# Editing a nanobody against a bacterial isoprenyl transferase

The target, a bacterial isoprenyl transferase or one domain of it: MSKPILKHLGIIMDGNRRWAKKRGLPTLYGHKKGYDKVLKVGDWCLDRGIEVLTVWAFSTENWNRSKKEVGYLMNLLKKGLRNEIKSFHKKNVKVQILGRLSQLPQDLQKACQEVMELTKNNTRAILNIAINYGGQAEIIDAVNNIIKDKVKKVTPTVFQKYLYDPKMPLPDLIIRTSNEYRTSGFLLWEAPYSELYFCNNPWPAFSEKDLDTALADYQKRQRRFGGN

The starting nanobody (VHH): QVQLAESGGGLVQAGGSLRLSCAASGRTESLTLMGWFRQAPGKERDFVAGINLRNGYTYYADSVKGRFTITRDNYKNTLYLQMDSLKPEDTAVYYCKGESKVPFTMITTDVWGQGTLVTVSS

The predicted pose of the binder on its target:
């Protein structure tokens, strides 16, 4: 069996609110549909032998949304982690949560801890879920911990040990949905040299064909090097 | 500002082995892909082998699979091509190629070495 097309795929899941608004549906329904999509994409990635999938589920900037929307998202994340992400455990997938977890509601913090503990020894693939994550926040948190440890000289190798996941393979491809042509700090330290793919469809409408198109585009960039 | 320099070419008998080296210097952190191409007289430059510097995946032309091995030494910023079971049709000038990327963009540039001649005699 040949190697998969890439090792680490990152996805900025954008367009839930826009998708719902265009259809005259409540914003919260867009978030629900977007959540269901993560499970399908996870399976599609497993089918293709992708070793690491990182998704951006809640940014540090999303606290600026209404308390009702934030509360809904927190509950949706909790239910997803407890009920639906456990199906990945059965498929031997390790789940990691990246971000400022101590700032989350206590029941969500417990759900994060439970799924990480449940799946910690799994070896088939890794699913990273970025919750209360920001690229600048990750860098600042690393700097503060370096200061706390009284480190006298910081090199890139030393700095990497203080990231949320020091052992993360560098992302090969970052997909952003819903026609937004920027990364907004997603994996800011880890992904400066990642290939970028900007998909027209909003996240709830992201299809298996959309994934294959993005992977084919990535492969074409690699094969252009090889003359195909 | 990346510079590539090949070495290790020469004359070898069919069935023999040769190891090519490509030393990278300058802003090597911008390199995302490296590989080897070859050009026989009167032919176009053909892909031989490549490596993705970020994930370590290797790629080979069908004509060299099982005979050639691409590796790298991150410590020395050097790319190697081990060529075994050489055939007269492997005779060519071998070029090292790198692809340099502008961070956080889709902009890339190609960097080529000067080439090293490999002659395989029957």
């Amino acid at each position: 069996m040949s190697k998969p097309i890439l090792k680490h795929l990152g996805i900025i899941m954008d367009g839930n609110r826009r998708w719902a608004k265009k259809r005259g549906l409540p914003t919260l329904y867009g978030h629900k549909k977007g959540y269901d999509k993560v499970l399908k994409v996870g399976d599609w990635c497993l089918d293709r032998g992708i070793e690491v999938l990182t998704v951006w589920a809640f940014s540090t900037e999303n606290w600026n949304r209404s308390k009702k929307e934030v509360g809904y998202l927190m509950n949706l994340l909790k239910k997803g982690l407890r009920n639906e992400i456990k199906s990945f455990h059965k498929k031997n997938v390790k789940v990691q949560i990246l971000g400022r977890l101590s700032q989350l509601p206590q029941d969500l913090q417990k759900a994060c801890q439970e799924v990480m503990e449940l799946t910690k020894n799994n070896t088939r693939a890794i699913l990273n879920i970025a919750i209360n994550y920001g690229g600048q926040a990750e860098i600042i948190d690393a700097v503060n911990n370096i200061i706390k440890d009284k480190v006298k000289k910081v090199t890139p190798t030393v700095f990497q040990k203080y990231l949320y996941d020091p052992k993360m393979p560098l992302p090969d491809l970052i997909i952003r949905t819903s026609n937004e042509y920027r990364t907004s700090g997603f994996l800011l330290w880890e992904a400066p040299y990642s290939e970028l793919y900007f998909c027209n469809n909003p996240w709830p409408a992201f299809s298996e064909k959309d994934l294959d198109t993005a992977l084919a585009d990535y492969q074409k960039r690699q094969r252009r090097f090889g003359g195909n | 500002q990346v510079q590539l320099a090949e070495s290790g070419g020469g004359l070898v008998q069919a069935g023999g082995s040769l190891r090519l080296s490509c030393a990278a210097s300058g802003r090597t952190e911008s390199l995302t892909l490296m590989g080897w191409f070859r050009q026989a007289p009167g032919k176009e430059r053909d892909f031989v082998a490549g490596i993705n510097l970020r994930n370590g995946y290797t790629y080979y032309a069908d004509s060299v699979k099982g005979r050639f091995t691409i590796t790298r030494d991150n410590y020395k910023n050097t790319l190697y091509l081990q060529m075994d079971s050489l055939k007269p049709e492997d005779t060519a000038v071998y070029y090292c190629k790198g692809e340099s990327k502008v961070p956080f963009t889709m902009i890339t540039t190609d960097v080529w070495g000067q080439g090293t001649l490999v002659t395989v005699s029957s």

Residues are numbered sequentially along each chain, not by an antibody scheme. Every structure and outcome described here was computed, and none comes from a measurement.

The site was made largely of loops and drew on several parts of the target. The nanobody's CDR2 lay against the N-terminal stretch from Lys3 to Lys7 and reached Asp172, Tyr218 and Gln222. CDR3 covered the segment from Pro192 to Leu196. Near the target's C terminus, Phe225 met side chains from both CDR1 and CDR3. Each trial made one edit to the best design so far and was judged against that design.

## Trial 1: K101F

Lys101 in the binder's CDR3 rested against target Tyr193 and formed a salt bridge with Glu195. K101F was predicted to impair binding severely, and the starting design was kept. The variant could not be placed on the target with confidence, so there were no new contacts to read. Lysine offers both a hydrocarbon stem for an aromatic neighbor and a positive tip for a carboxylate, and a rigid, uncharged ring probably could not replace that combination.

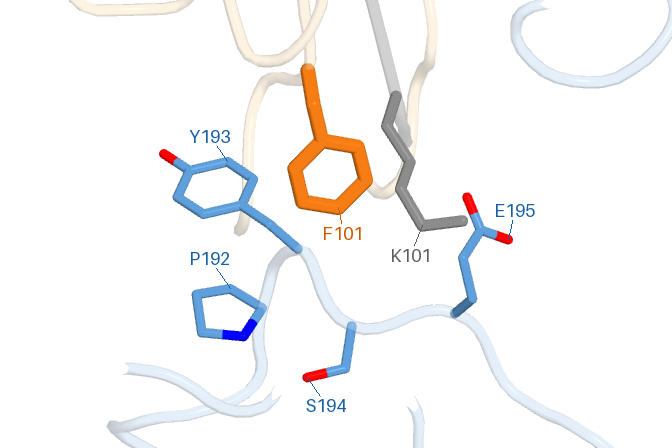
The K101F edit, with the old side chain in gray, the new one in orange, and target Pro192, Tyr193, Ser194 and Glu195 in blue. Here and below, any dashes link polar atoms that lie close in one sampled model; some don't hold up in repeat predictions, and the text doesn't count them.

## Trial 2: T32L

T32L enlarged a CDR1 threonine that only grazed target Tyr193. The variant scored far below the starting design and was dropped. Again, no reliable arrangement of the complex emerged. The threonine's faint contact does not explain so large an effect, though leucine may have been too bulky for the space or may have disturbed the loop.

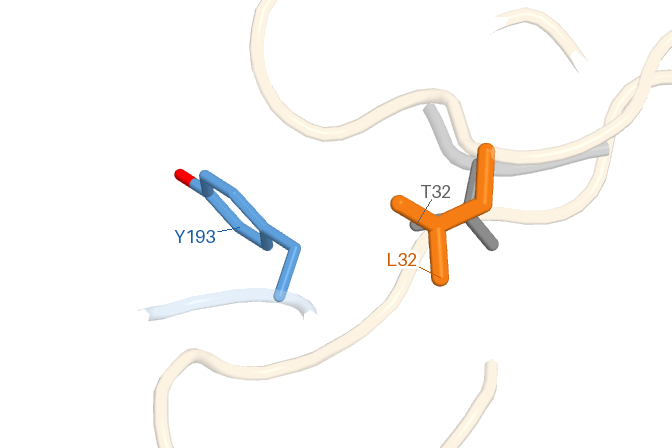
The T32L edit beside target Tyr193.

## Trial 3: E99M

Glu99 in CDR3 lay against target Phe225, with its negative charge close to that of target Glu195. E99M was predicted to be harmless but no real help, so the starting design stayed. Methionine kept the contact with Phe225. Elsewhere, binder Lys97 gained a hydrogen bond to the Phe225 backbone and binder Phe37 met target Gly226, while binder Met106 lost touch with target Leu196. Removing the like charge was apparently not enough on its own.

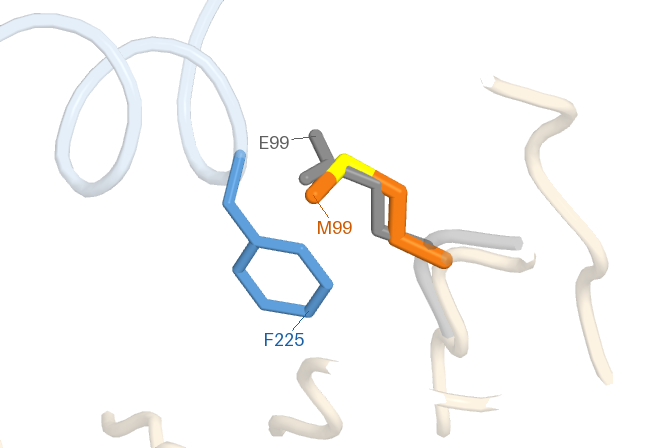
The E99M edit beside target Phe225.

## Trial 4: M106N

Further along CDR3, Met106 made nonpolar contacts with target Leu196 and Phe198. M106N, which put a shorter, polar side chain there, was predicted to improve binding and became the best design so far.

Asn106 gave up Phe198 but stayed against Leu196, and it formed hydrogen bonds to that residue's backbone and to target Arg221. Leu196 lies in a strand whose backbone was evidently within reach. An amide can both donate and accept hydrogen bonds, so it probably satisfied polar groups that methionine could not.

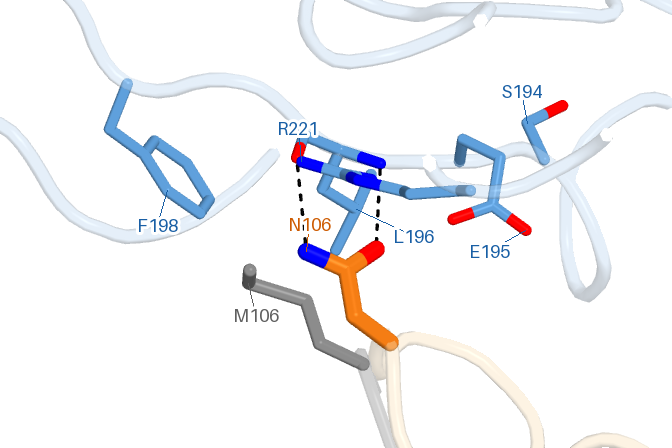
The M106N edit with target Ser194, Glu195, Leu196, Phe198 and Arg221.

## Trial 5: R54K

In the design carrying Asn106, Arg54 of CDR2 touched target Leu170 and Tyr193. R54K kept the positive charge on a slimmer side chain. The edit was computed to be favorable and was carried forward.

Lys54 retained only the Tyr193 contact. Binder Asn52 also lost its hydrogen bond to target Tyr218, and binder Asn55 its packing against target Lys7. These losses do not explain the gain. Possibly lysine was easier to accommodate than arginine's broad guanidinium group.

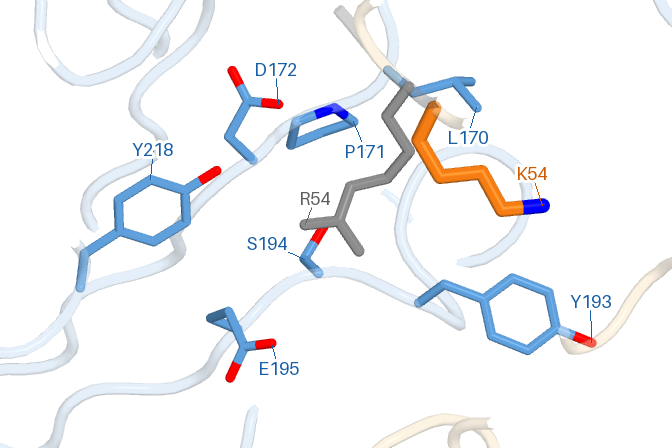
The R54K edit amid target residues including Leu170, Asp172, Tyr193 and Tyr218.

## Trial 6: G35L

Gly35, at the end of CDR1, made only marginal contact with target Phe225. With G35L, predicted affinity was lower, and the glycine was retained. Leu35 found no stable partner on the target, while binder Leu33, Lys97 and Glu99 all lost their contacts with Phe225. The absence of a side chain at position 35 probably left room for the target's ring to settle among those residues.

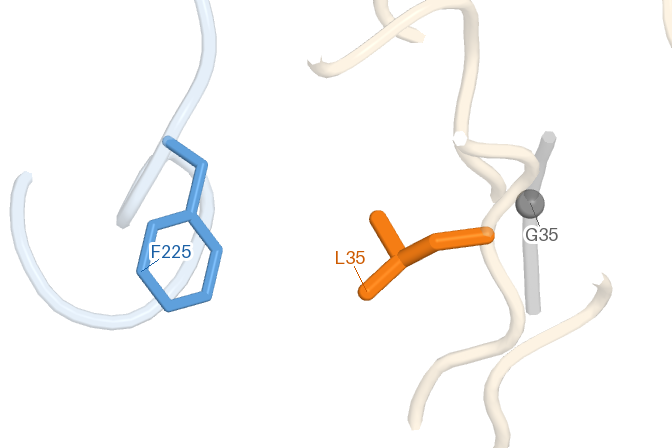
The G35L edit beside target Phe225.

## Trial 7: L33F

Leu33 in CDR1 sat against both Gln222 and Phe225 of the target. L33F was predicted to be harmful and was not kept. The new ring still touched Phe225 but no longer Gln222. Pairing aromatic rings can be attractive, but here the branched leucine seems to have fitted the two target residues better than a flat ring did.

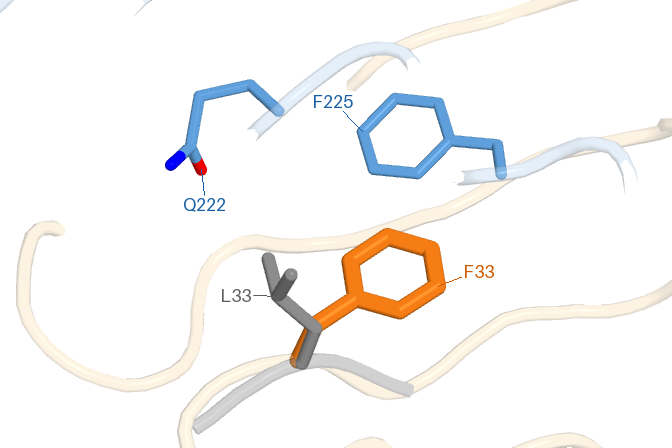
The L33F edit with target Gln222 and Phe225.

## Trial 8: E99R

E99R reversed the charge of binder Glu99, which still leaned on target Phe225. This variant scored above the best design so far and replaced it, adding Arg99 to Lys54 and Asn106.

Arg99 kept the packing against Phe225 and added a hydrogen bond to its backbone. Binder Phe47 also reached target Arg224, while binder Asn55 regained its packing with target Lys7 and formed a hydrogen bond to Tyr218. Methionine had removed the negative charge without benefit, albeit in an earlier design, so the gain probably came from what arginine added: a long reach ending in a positively charged hydrogen-bond donor.

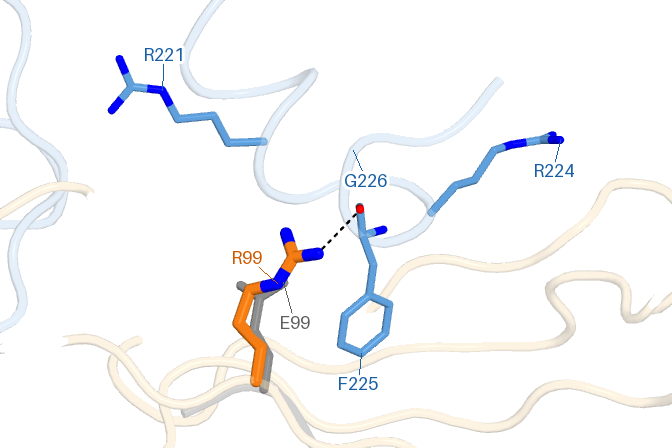
The E99R edit with target Arg221, Arg224, Phe225 and Gly226.

## Trial 9: R99F

R99F replaced the new CDR3 arginine, which both lay against target Phe225 and bonded to its backbone. The change was computed to be unfavorable, and Arg99 stayed.

Phe99 contacted target Arg224 and Phe225 but could not supply the hydrogen bond. Among other shifts, binder Thr108 gained a bond to target Arg224, and binder Asn55 lost its bond to target Tyr218. As with methionine, nonpolar contact alone appeared to offer less than arginine did.

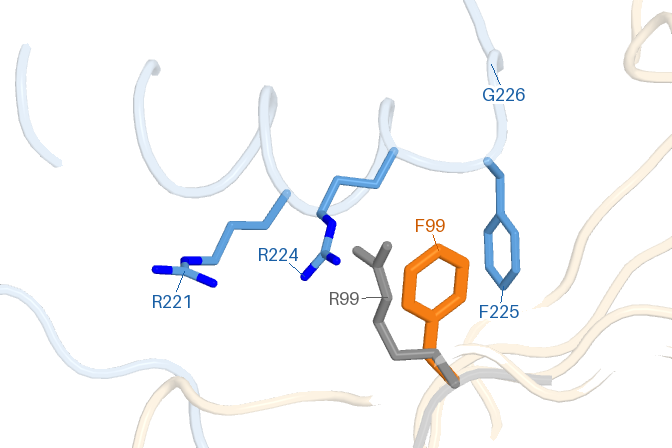
The R99F edit with target Arg221, Arg224, Phe225 and Gly226.

## Trial 10: L33R

L33R put a long, charged side chain where binder Leu33 touched target Gln222 and Phe225. It was predicted to impair binding and was discarded.

Arg33 stayed on Phe225 and formed a hydrogen bond with Gln222, but binder Asn52 lost its own bond to that glutamine. Framework Phe47 also shifted from target Arg224 and Phe225 to Gly226 and Gly227. The new bond may simply have displaced an existing one while unsettling the packing. Both larger replacements for Leu33 had fallen short, suggesting a close fit.

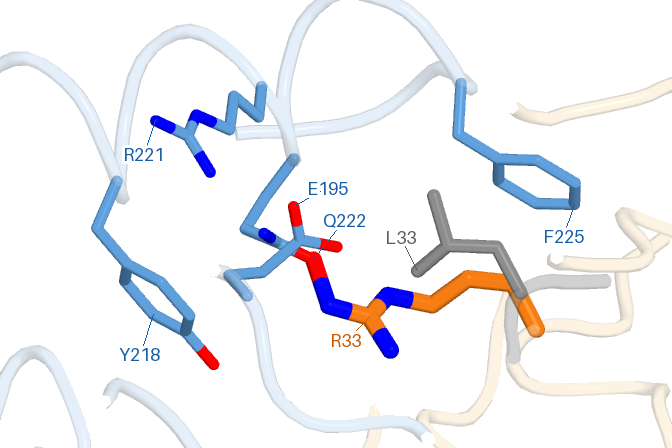
The L33R edit with target Glu195, Tyr218, Arg221, Gln222 and Phe225.

## Trial 11: Y57G

Tyr57 in CDR2 lay along the target's N-terminal stretch, touching every residue from Lys3 to Lys7. Y57G removed the side chain altogether. Predicted affinity was lower, so the tyrosine remained. Gly57 merely brushed target Ile5, and other contacts shifted, with binder Ser30 leaving target Tyr193. The broad ring probably gave the target's loop a surface to lie on, and glycine may also have loosened CDR2.

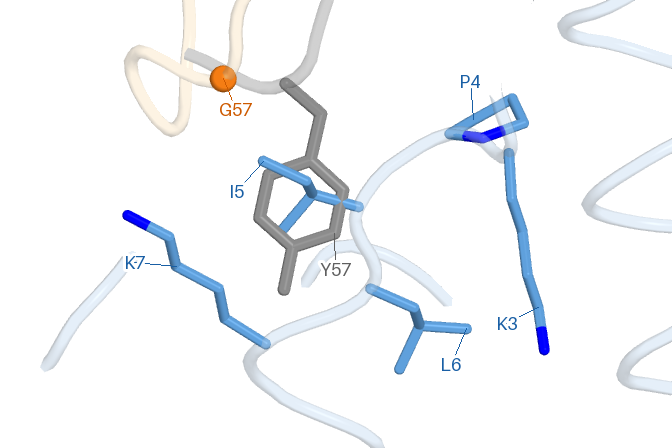
The Y57G edit with target Lys3, Pro4, Ile5, Leu6 and Lys7.

## Trial 12: K54R

Binder Lys54 rested on target Tyr193, and K54R restored the original residue, now in the presence of Arg99. The reversion scored below the best design so far, and lysine was kept.

Arg54 regained target Leu170 alongside Tyr193. Among the changes elsewhere, binder Asn55 lost its bond to target Tyr218, and binder Phe47 moved off target Arg224 and Phe225. Lysine was thus preferred in both backgrounds even though arginine touched more of the target, and the direct contacts again left the reason unclear.

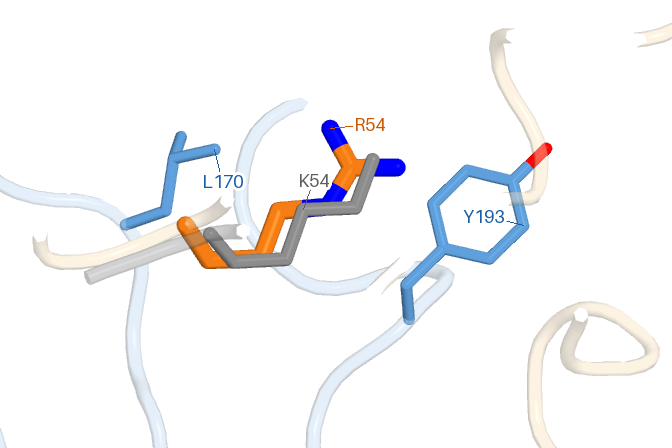
The K54R edit with target Leu170 and Tyr193.

## Trial 13: M34I

Met34 in CDR1 had only a glancing contact with target Phe225. M34I was computed to be unfavorable and was set aside. Isoleucine touched Phe225 just as lightly, but binder Leu33 and Asn52 both lost their contacts with target Gln222, and gains around Phe225 and Gly226 did not make up the difference. This position usually faces the nanobody's core, so a β-branched residue may have acted indirectly by shifting its neighbors.

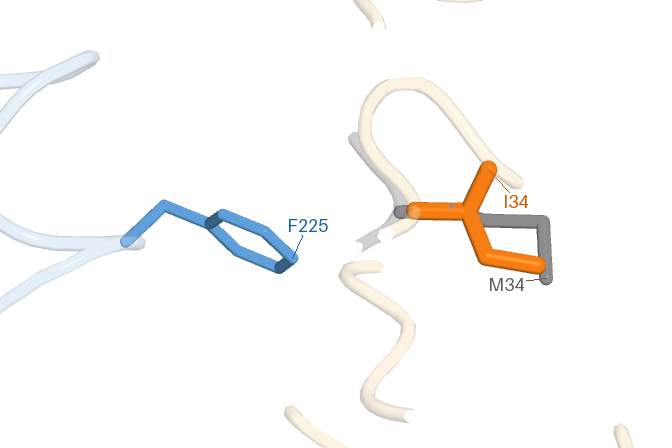
The M34I edit beside target Phe225.

## Trial 14: N52L

Asn52 in CDR2 formed hydrogen bonds with Tyr218 and Gln222 on a target helix. N52L, a swap to a nonpolar residue of similar size, was predicted to be very harmful and was rejected.

Leu52 made contact with target Ile5 and Gln222 but could form neither bond. Binder Leu33 also lost Gln222, and binder Phe47 lost target Arg224 and Phe225. The likely cost lay in covering polar groups without giving them a partner, together with the disturbance to nearby packing.

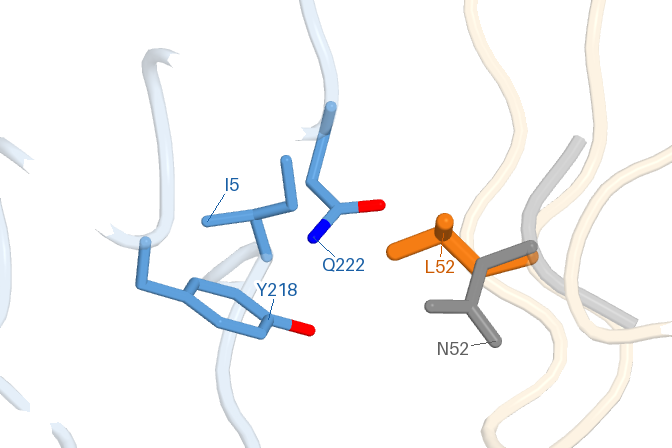
The N52L edit with target Ile5, Tyr218 and Gln222.

## The resulting design

The best design overall came from trial 8 and carried R54K, E99R and M106N. It scored far above the starting nanobody, and its interface was predicted with confidence.

Its sequence: QVQLAESGGGLVQAGGSLRLSCAASGRTESLTLMGWFRQAPGKERDFVAGINLKNGYTYYADSVKGRFTITRDNYKNTLYLQMDSLKPEDTAVYYCKGRSKVPFTNITTDVWGQGTLVTVSS

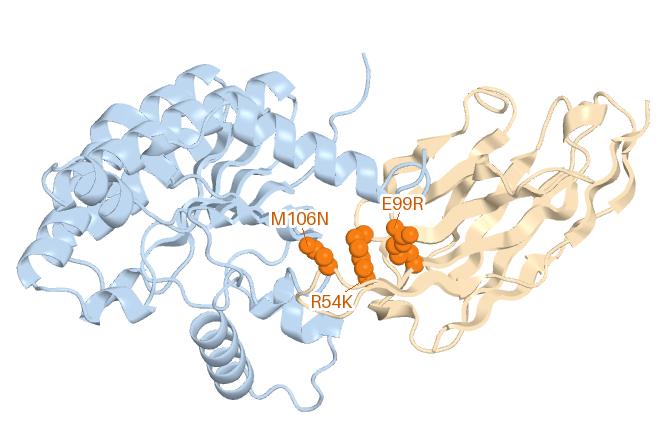
The whole final complex, with the target in pale blue, the binder in pale orange, and the side chains changed by R54K, E99R and M106N as orange spheres.

## What this target wants from a binder

The predictions favored side chains that combine packing with a well-placed polar group. In the binder's CDR3, that meant Lys101 against target Tyr193 and Glu195, Asn106 at the Leu196 backbone and Arg221, and Arg99 at the Phe225 backbone. In CDR2, they favored Asn52 for bonding to target Tyr218 and Gln222, lysine over arginine at position 54, and the broad ring of Tyr57 along the target's N terminus. Binder Asn55 and Phe104 also made polar and packing contacts, but were never edited.

Around target Phe225, the predictions favored a close fit, with leucine at binder position 33 and the space left by Gly35. They argued against adding bulk at binder positions 32, 33 and 35 and against isoleucine at 34, even where the original residue hardly met the target. Along with leucine at 32, the changes most clearly to avoid were hydrophobic replacements for Asn52 and Lys101.